The target is a sugar phosphate isomerase/epimerase from Halobacteriales.

Target sequence: MYTSFDPDAVGVDRPFPEAAALAAETGFDAVQVDLGYLREHGPENYRAVLDDHDLRAGSAALPVDATGDAETYESDLDALPEVAEAAAAVGCTRMSTYIMSFSDERPFEENVAFHRDRLERVAELLADHGIDLGLEFLGPETLREGHEYDFISTAGGMLDLCSAVGDNTGLLLDSWHWHTAGGSTEALDALDADDVVDVHVNDAPEGLALDEYVDTERALPGATGVIDIETFLSHLDSVGYDGPVMAEPFSDELEAMADEDAARETARSLEVVFERAGI

Starting binder: SNAKKLLDYGYAYVISKKLTPEEKKETEESVKEAIEMLDKKEPHAWKGNKEEIEKLKKLAEEILELLKQ

This is the structural model for those sequences.
Amino acid sequence: MYTSFDPDAVGVDRPFPEAAALAAETGFDAVQVDLGYLREHGPENYRAVLDDHDLRAGSAALPVDATGDAETYESDLDALPEVAEAAAAVGCTRMSTYIMSFSDERPFEENVAFHRDRLERVAELLADHGIDLGLEFLGPETLREGHEYDFISTAGGMLDLCSAVGDNTGLLLDSWHWHTAGGSTEALDALDADDVVDVHVNDAPEGLALDEYVDTERALPGATGVIDIETFLSHLDSVGYDGPVMAEPFSDELEAMADEDAARETARSLEVVFERAGI
Amino acid sequence: SNAKKLLDYGYAYVISKKLTPEEKKETEESVKEAIEMLDKKEPHAWKGNKEEIEKLKKLAEEILELLKQ
Repeated sequence: MYTSFDPDAVGVDRPFPEAAALAAETGFDAVQVDLGYLREHGPENYRAVLDDHDLRAGSAALPVDATGDAETYESDLDALPEVAEAAAAVGCTRMSTYIMSFSDERPFEENVAFHRDRLERVAELLADHGIDLGLEFLGPETLREGHEYDFISTAGGMLDLCSAVGDNTGLLLDSWHWHTAGGSTEALDALDADDVVDVHVNDAPEGLALDEYVDTERALPGATGVIDIETFLSHLDSVGYDGPVMAEPFSDELEAMADEDAARETARSLEVVFERAGI
Repeated sequence: SNAKKLLDYGYAYVISKKLTPEEKKETEESVKEAIEMLDKKEPHAWKGNKEEIEKLKKLAEEILELLKQ
């Protein structure tokens, strides 16, 4: 596994070439794919930026609103083959999205069918270009409070949906969502290499009960030690996860830093937790 | 992105029709935070990123309008 820089996740608002330079200067192995820059400047120019900085392509955000209205979904799906071709040309092999842990419209089994039917078309198109689909379960109970129907909020539940979607579909596994879903090491032990497509690593604020976590209030990896990130990463390494790892810390302190300091602190936090995990 | 997550969560809360006055205020504050993030990104955005920012700003406006109900 290797470190990946997502400028948006840490409050860095720079054009892709400048964000890539910053990732390289601070010691990241990869930078998350900017699909928009890729479409505007083409794969040759995009690869030149990566090559100039000795960077790998990380993952990309899925450019399909799979749960939106039918017109939006179909429009995004129609554009997907061209986007996937360009992404593959720059070494992107992974696209990921989160799945909401509730529905106000569809009971659980109906919502499974809705997601499966929409996502299986996405997975098929991505597979034609050698791209895997990552699906993120959301663990925090506070996301589900006050909503009509529960949906998937655990690794096991999301793997069931992944199996129904396609052979190139697996988890976007986030240490934050693993922890807020209960932090089961047995859930990690049950994973194999094909189950995990993408990885995020975050820590949690101190002094909260499991039902008090807010999804948009996290910490840099290893900053608090509330989440056992070393166990999380060492299990992923032992099952053969060989992809990118990025932080999505939702940290006001980080967002208040100068861009160079925010990137450096993020890189340092990832290096520390990688070292502790023996990676 | 962080802004997209804030707006998706805000929209989900507003359509639930079960918001307390405090929850409405918190949702409004989160939407304003997301707009601020989008405004910071827009000067540096390329054409396709600008289209996504525009879609997210429209979602933000919809949430704010629903909060008035």

All structures and binding outcomes here come from computational prediction rather than measurement.

## Variant 1: K4L

What happens when K4L replaces a lysine in the binder's first helix with leucine?

Result: Predicted binding is reduced. Neither version can be placed reliably on the target, so contacts cannot explain the difference. The starting sequence remains the working design.

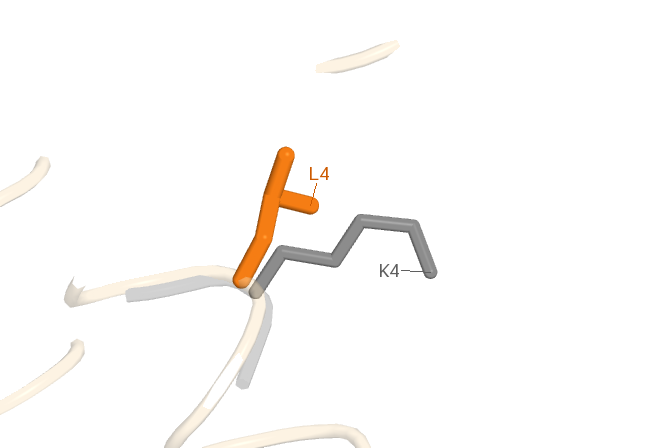
K4L, with the old binder laid onto the new pose, the old side chain gray and the new one orange; target residues, otherwise blue, are too distant to draw. In every panel, a dashed line is a polar contact in that particular model; the text follows the consensus of the predictions, so the two can differ.

## Variant 2: W46S

How does the binder fare when W46S trades a loop tryptophan for serine?

Result: Predicted affinity rises sharply. The binder previously had no dependable placement, and now Ser46 hydrogen-bonds to the backbone of target Tyr37. A small polar side chain probably lets the loop settle where the bulky indole fits less easily. W46S enters the working design.

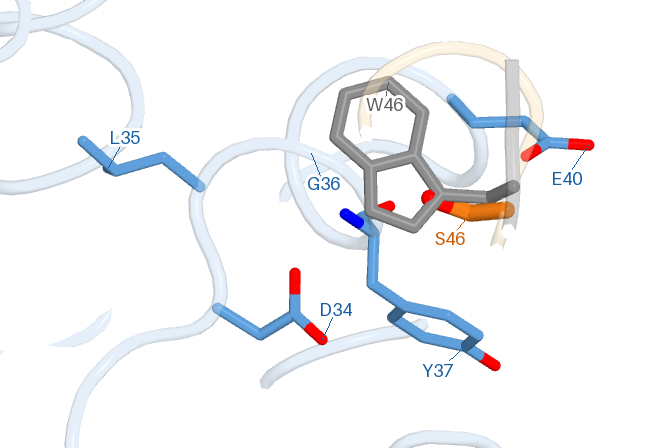
W46S beside target Gly36, Tyr37 and Glu40.

## Variant 3: H44R and S46T

What comes of pairing H44R in the second helix with S46T in the loop?

Result: This is a poorer predicted binder, and neither mutation is kept. Binder His44 rests against target Asp13, Arg14 and Pro15, whereas arginine retains only Pro15 and adds a salt bridge to Glu18. Binder Thr46 touches target Tyr37 without serine's hydrogen bond, and binder Lys41 gains contact with target Asp13. The losses at either mutated position could be responsible.

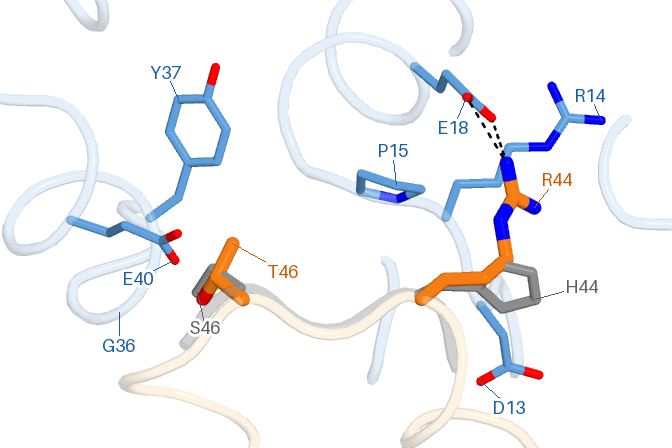
H44R and S46T with target Asp13, Arg14, Pro15, Glu18 and Tyr37.

## Variant 4: Y13D

What does Y13D, from aromatic to acidic, do in the first helix?

Result: Predicted binding is improved. The tyrosine lay against target His147, while the aspartate hydrogen-bonds to it. Binder Lys17 also gains contact with that histidine and a hydrogen bond to the backbone of target Glu145, and binder Ser46 now meets target Glu40. The shorter side chain may let polar partners line up better. Y13D is carried forward.

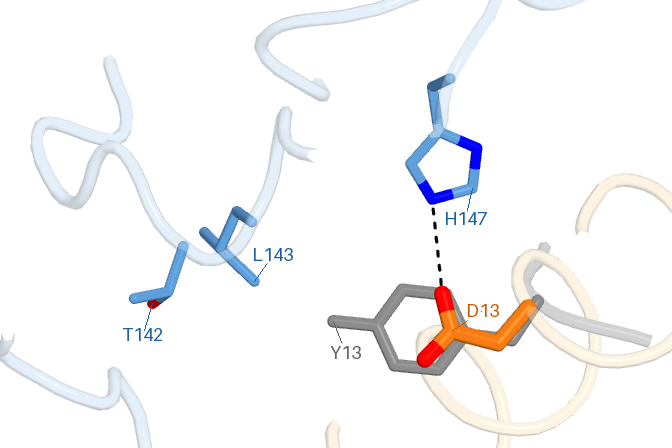
Y13D near target Thr142, Leu143 and His147.

## Variant 5: K5W and Y9H

How does the first helix respond to K5W together with Y9H?

Result: Predicted affinity falls steeply, and the binder can no longer be placed with confidence. In the working design, Lys5 lies against target Tyr98 and Phe250 and forms salt bridges with Glu136 and Glu248. Binder Tyr9 nestles among target Tyr98, Met100, Leu143 and Thr216 and hydrogen-bonds to Asp215. Both look like anchors, though this variant cannot separate their roles. The pair is dropped.

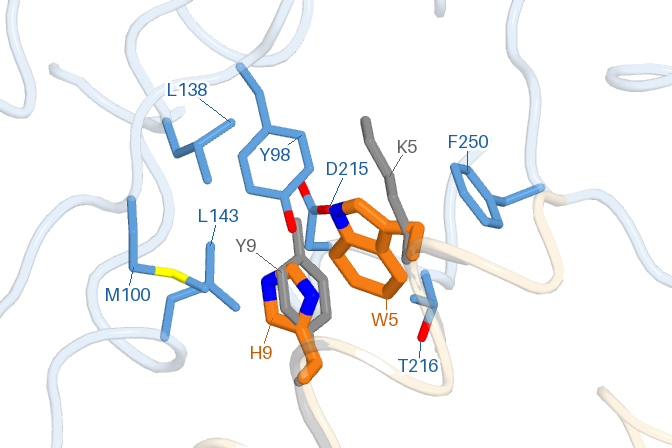
K5W and Y9H laid onto the earlier design's pose, with target Tyr98, Met100, Asp215 and Phe250.

## Variant 6: N49F

What if N49F puts a phenylalanine in the third helix?

Result: Predicted binding is greatly reduced. Binder Asn49 hydrogen-bonds to target Asp34, but the nonpolar ring cannot do so and finds no consistent partner. The bond from binder Ser46 to target Tyr37 also disappears, suggesting that the disturbance spreads to the loop. Asn49 stays.

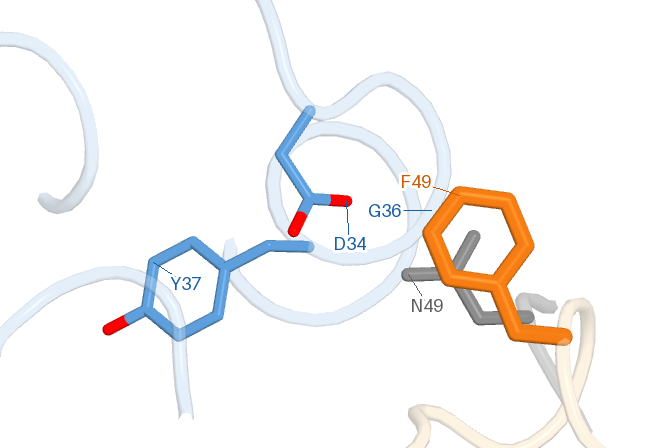
N49F beside target Asp34, Gly36 and Tyr37.

## Variant 7: L6Y

Does enlarging a first-helix leucine through L6Y make a difference?

Result: Predicted binding is essentially unchanged. Tyrosine keeps leucine's contact with target Thr216 and also reaches Phe250. Elsewhere, binder Tyr9 picks up target Leu138, while binder Glu33 comes near the similarly charged target Glu255. Repulsion may offset the extra packing, or both may matter little. The working design keeps Leu6.

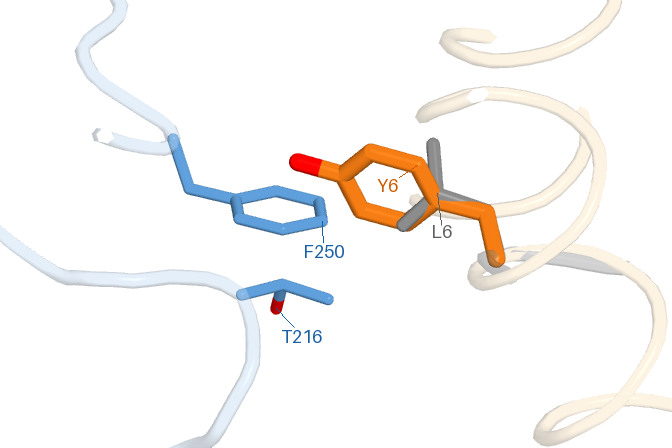
L6Y with target Thr216 and Phe250.

## Variant 8: K5M and Y9M

What is the effect of flexible, nonpolar methionines in the first helix, with K5M and Y9M?

Result: Predicted affinity is much lower. Binder Met5 still lies against target Tyr98 and Phe250 but cannot form lysine's salt bridges. Binder Met9 retains only target Leu143, losing the rest of tyrosine's packing and its hydrogen bond to Asp215. Greasy contact alone seems insufficient here, although the cost cannot be divided between the mutations. Neither is kept.

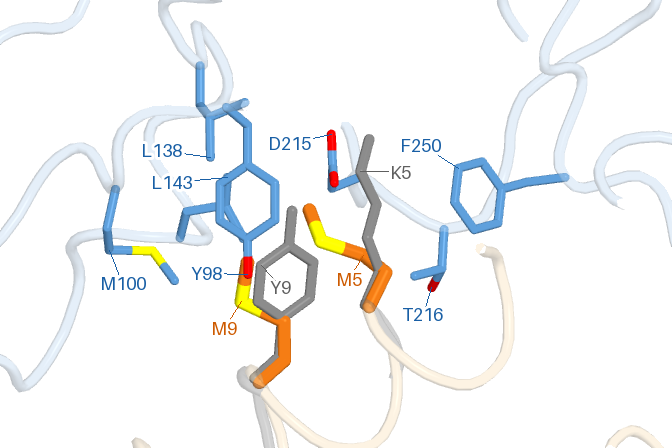
K5M and Y9M among target Tyr98, Leu143, Asp215 and Phe250.

## Variant 9: K5Q

What does K5Q do on its own, leaving the position polar but neutral?

Result: This is a far poorer predicted binder, with no reliable position on the target. Because Tyr9 is untouched, replacing binder Lys5 is enough for a large loss. The likely reason is that glutamine has no positive charge to offer target Glu136 and Glu248. Lysine stays.

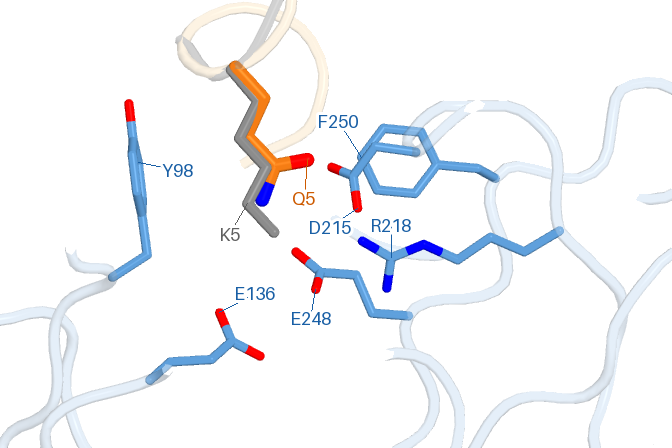
K5Q laid onto the earlier design's pose, with target Tyr98, Glu136, Glu248 and Phe250.

## Variant 10: S46W

With Y13D now in place, what happens when S46W returns tryptophan to the loop?

Result: Predicted affinity falls. Tryptophan spreads over target Gly36, Tyr37, Glu40 and His41, but loses the hydrogen bonds that serine makes here to the Gly36 and Tyr37 backbone. Binder Asn49 gains a bond to the backbone of target Gly36, and binder Tyr9 reaches target Leu138. These additions apparently do not make up for serine's fit, so Ser46 is retained.

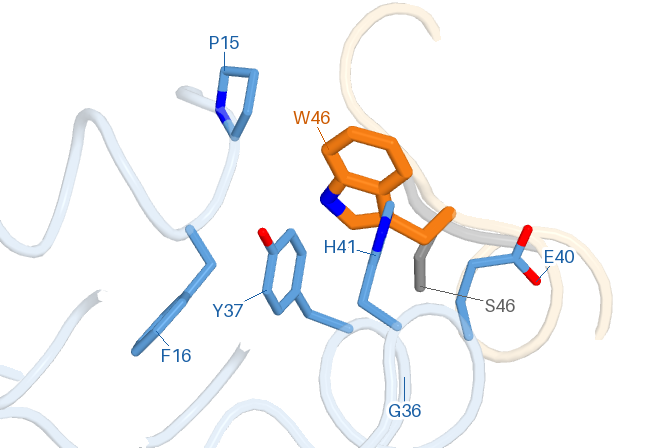
S46W against target Gly36, Tyr37, Glu40 and His41.

## Variant 11: K5Y

How does K5Y fare, offering both a ring and a hydroxyl in the first helix?

Result: Predicted binding is strongly reduced. Tyrosine preserves the packing with target Tyr98 and Phe250, but the salt bridges vanish. Target Tyr98 now touches binder Asp8 and loses binder Tyr9. Binder Ser46 also loses target Glu40, and binder Glu33 nears target Glu255. Every replacement tried for Lys5 removes its charge, which makes that the likeliest common cause. The mutation is set aside.

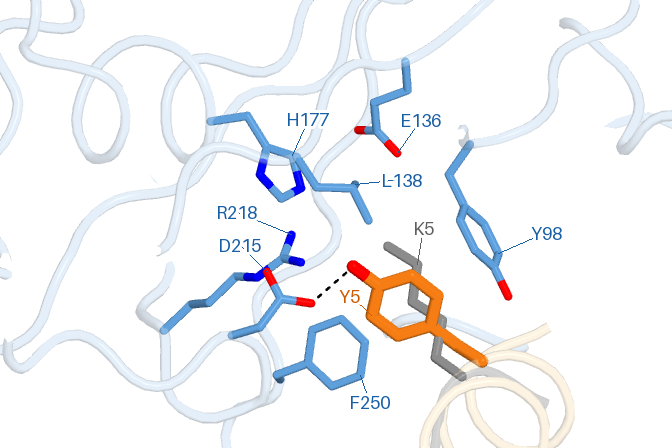
K5Y among target Tyr98, Glu136, Asp215 and Phe250.

## Variant 12: N2R and S16G

What follows from N2R and S16G, at opposite ends of the first helix?

Result: Predicted affinity is higher. Binder Asn2 touched target Phe250 and hydrogen-bonded to Glu255 and, through its own backbone, to target Asp8. Arginine keeps the Phe250 contact, forms salt bridges with target Asp252 and Glu255, and bonds to the backbone of Thr216 and Phe250. Its long, positive side chain seems well suited to this acidic patch.

Meanwhile, binder Gly16 gives up serine's hydrogen bond to target Asp104 and only grazes the surface. Binder Lys5 loses its bridge to target Glu248, and binder Ser46 its contact with target Glu40. Arginine offers a plausible explanation for the gain, but neither mutation is tested alone. Both join the working design.

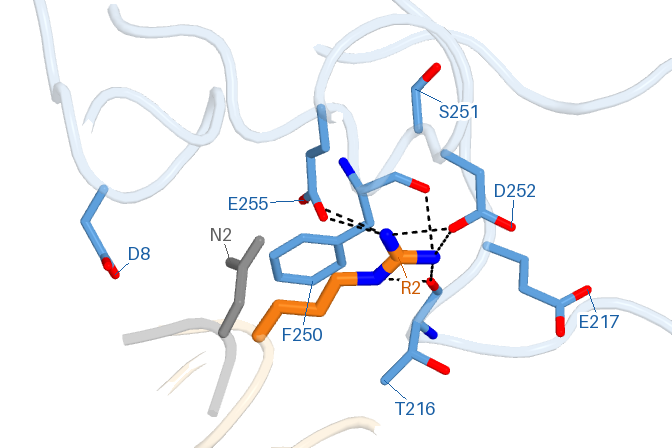
N2R with target Thr216, Phe250, Asp252 and Glu255.

## Variant 13: H44Y

Does exchanging one ring for another with H44Y matter in the second helix?

Result: Predicted affinity stays about level. Tyrosine covers target Asp13, Arg14 and Pro15 as histidine does, but lacks the hydrogen bond to that aspartate's backbone. Binder Lys40 also loses its salt bridge to the same residue. Ring packing may count for more here than those polar links. His44 remains.

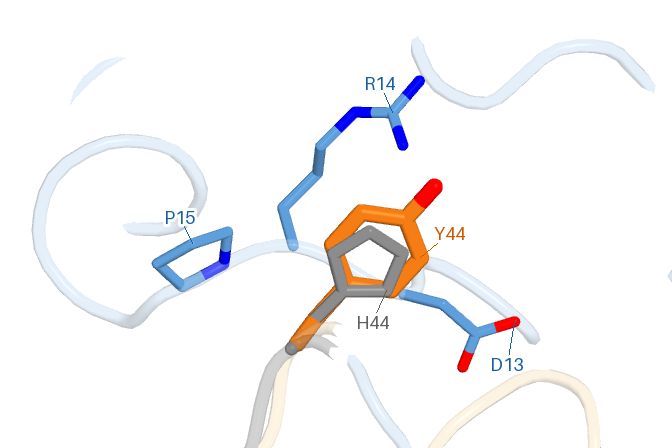
H44Y beside target Asp13, Arg14 and Pro15.

## Variant 14: S46H

How does the loop take to the histidine of S46H?

Result: The variant is a comparable predicted binder. Serine's bond to the target Tyr37 backbone gives way to one with the Phe16 backbone, plus packing against Pro15, Phe16 and Tyr37. Binder Lys40 loses its bridge to target Asp13. A larger residue seems acceptable at position 46 if it still bonds to the target backbone. The working design keeps serine.

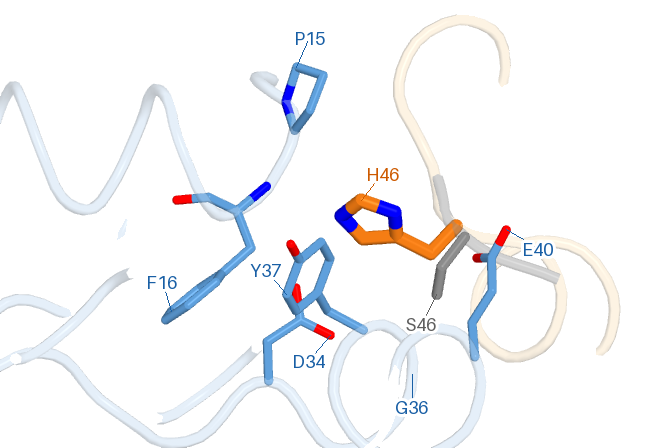
S46H near target Pro15, Phe16 and Tyr37.

## Variant 15: L6D

What if L6D turns the first-helix leucine into an acid?

Result: Predicted binding is roughly unchanged. Aspartate touches target Thr216 as leucine does and adds a hydrogen bond to it, while binder Glu33 no longer sits near the negative target Asp252. Neither shift brings a clear benefit, and position 6 appears tolerant of varied chemistry. Leu6 stays.

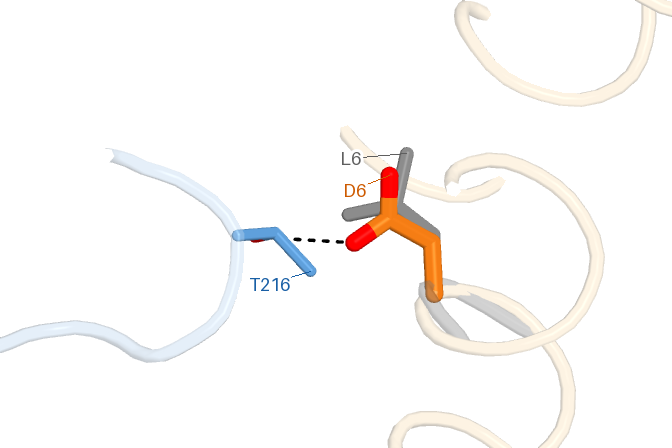
L6D beside target Thr216.

## What the target wants

The best predicted binder is variant 12, which carries N2R, Y13D, S16G and W46S. Its interface is modelled with confidence, and its predicted binding is greatly improved over the start.

Final binder: SRAKKLLDYGYADVIGKKLTPEEKKETEESVKEAIEMLDKKEPHASKGNKEEIEKLKKLAEEILELLKQ

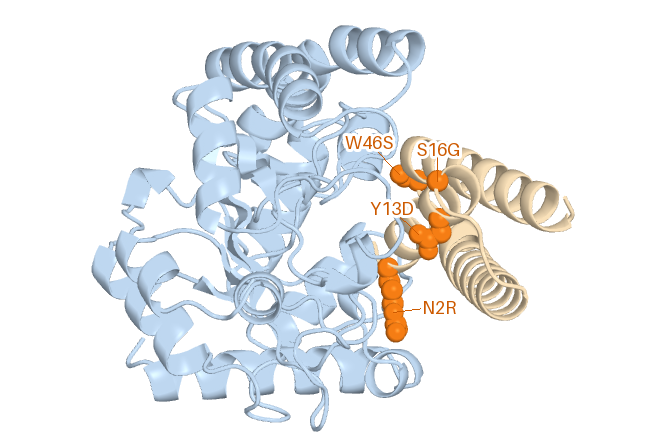
The final complex, with the target pale blue, the binder pale orange and side chains that differ from the start as orange spheres.

Above all, the predictions favor lysine at binder position 5, where it combines packing against target Tyr98 and Phe250 with salt bridges, to Glu136 and Asp215 in the final model. Binder Tyr9 adds broad packing and a hydrogen bond to target Asp215, though it is only ever changed alongside Lys5. On the same helix, the predictions prefer aspartate at 13, facing target His147, and arginine at 2, facing target Asp252 and Glu255, the arginine tested only together with glycine at 16.

Further along the binder, they favor a side chain at 46 that hydrogen-bonds to the target backbone, either serine or histidine, and asparagine at 49 to meet target Asp34. Position 44 accepts histidine or tyrosine, and position 6 accepts leucine, tyrosine or aspartate.

The predictions argue against neutral residues at 5, tryptophan at 46, phenylalanine at 49 and the combination of H44R with S46T. At these positions, bulk appears to be a poor substitute for a well-placed charge or hydrogen bond.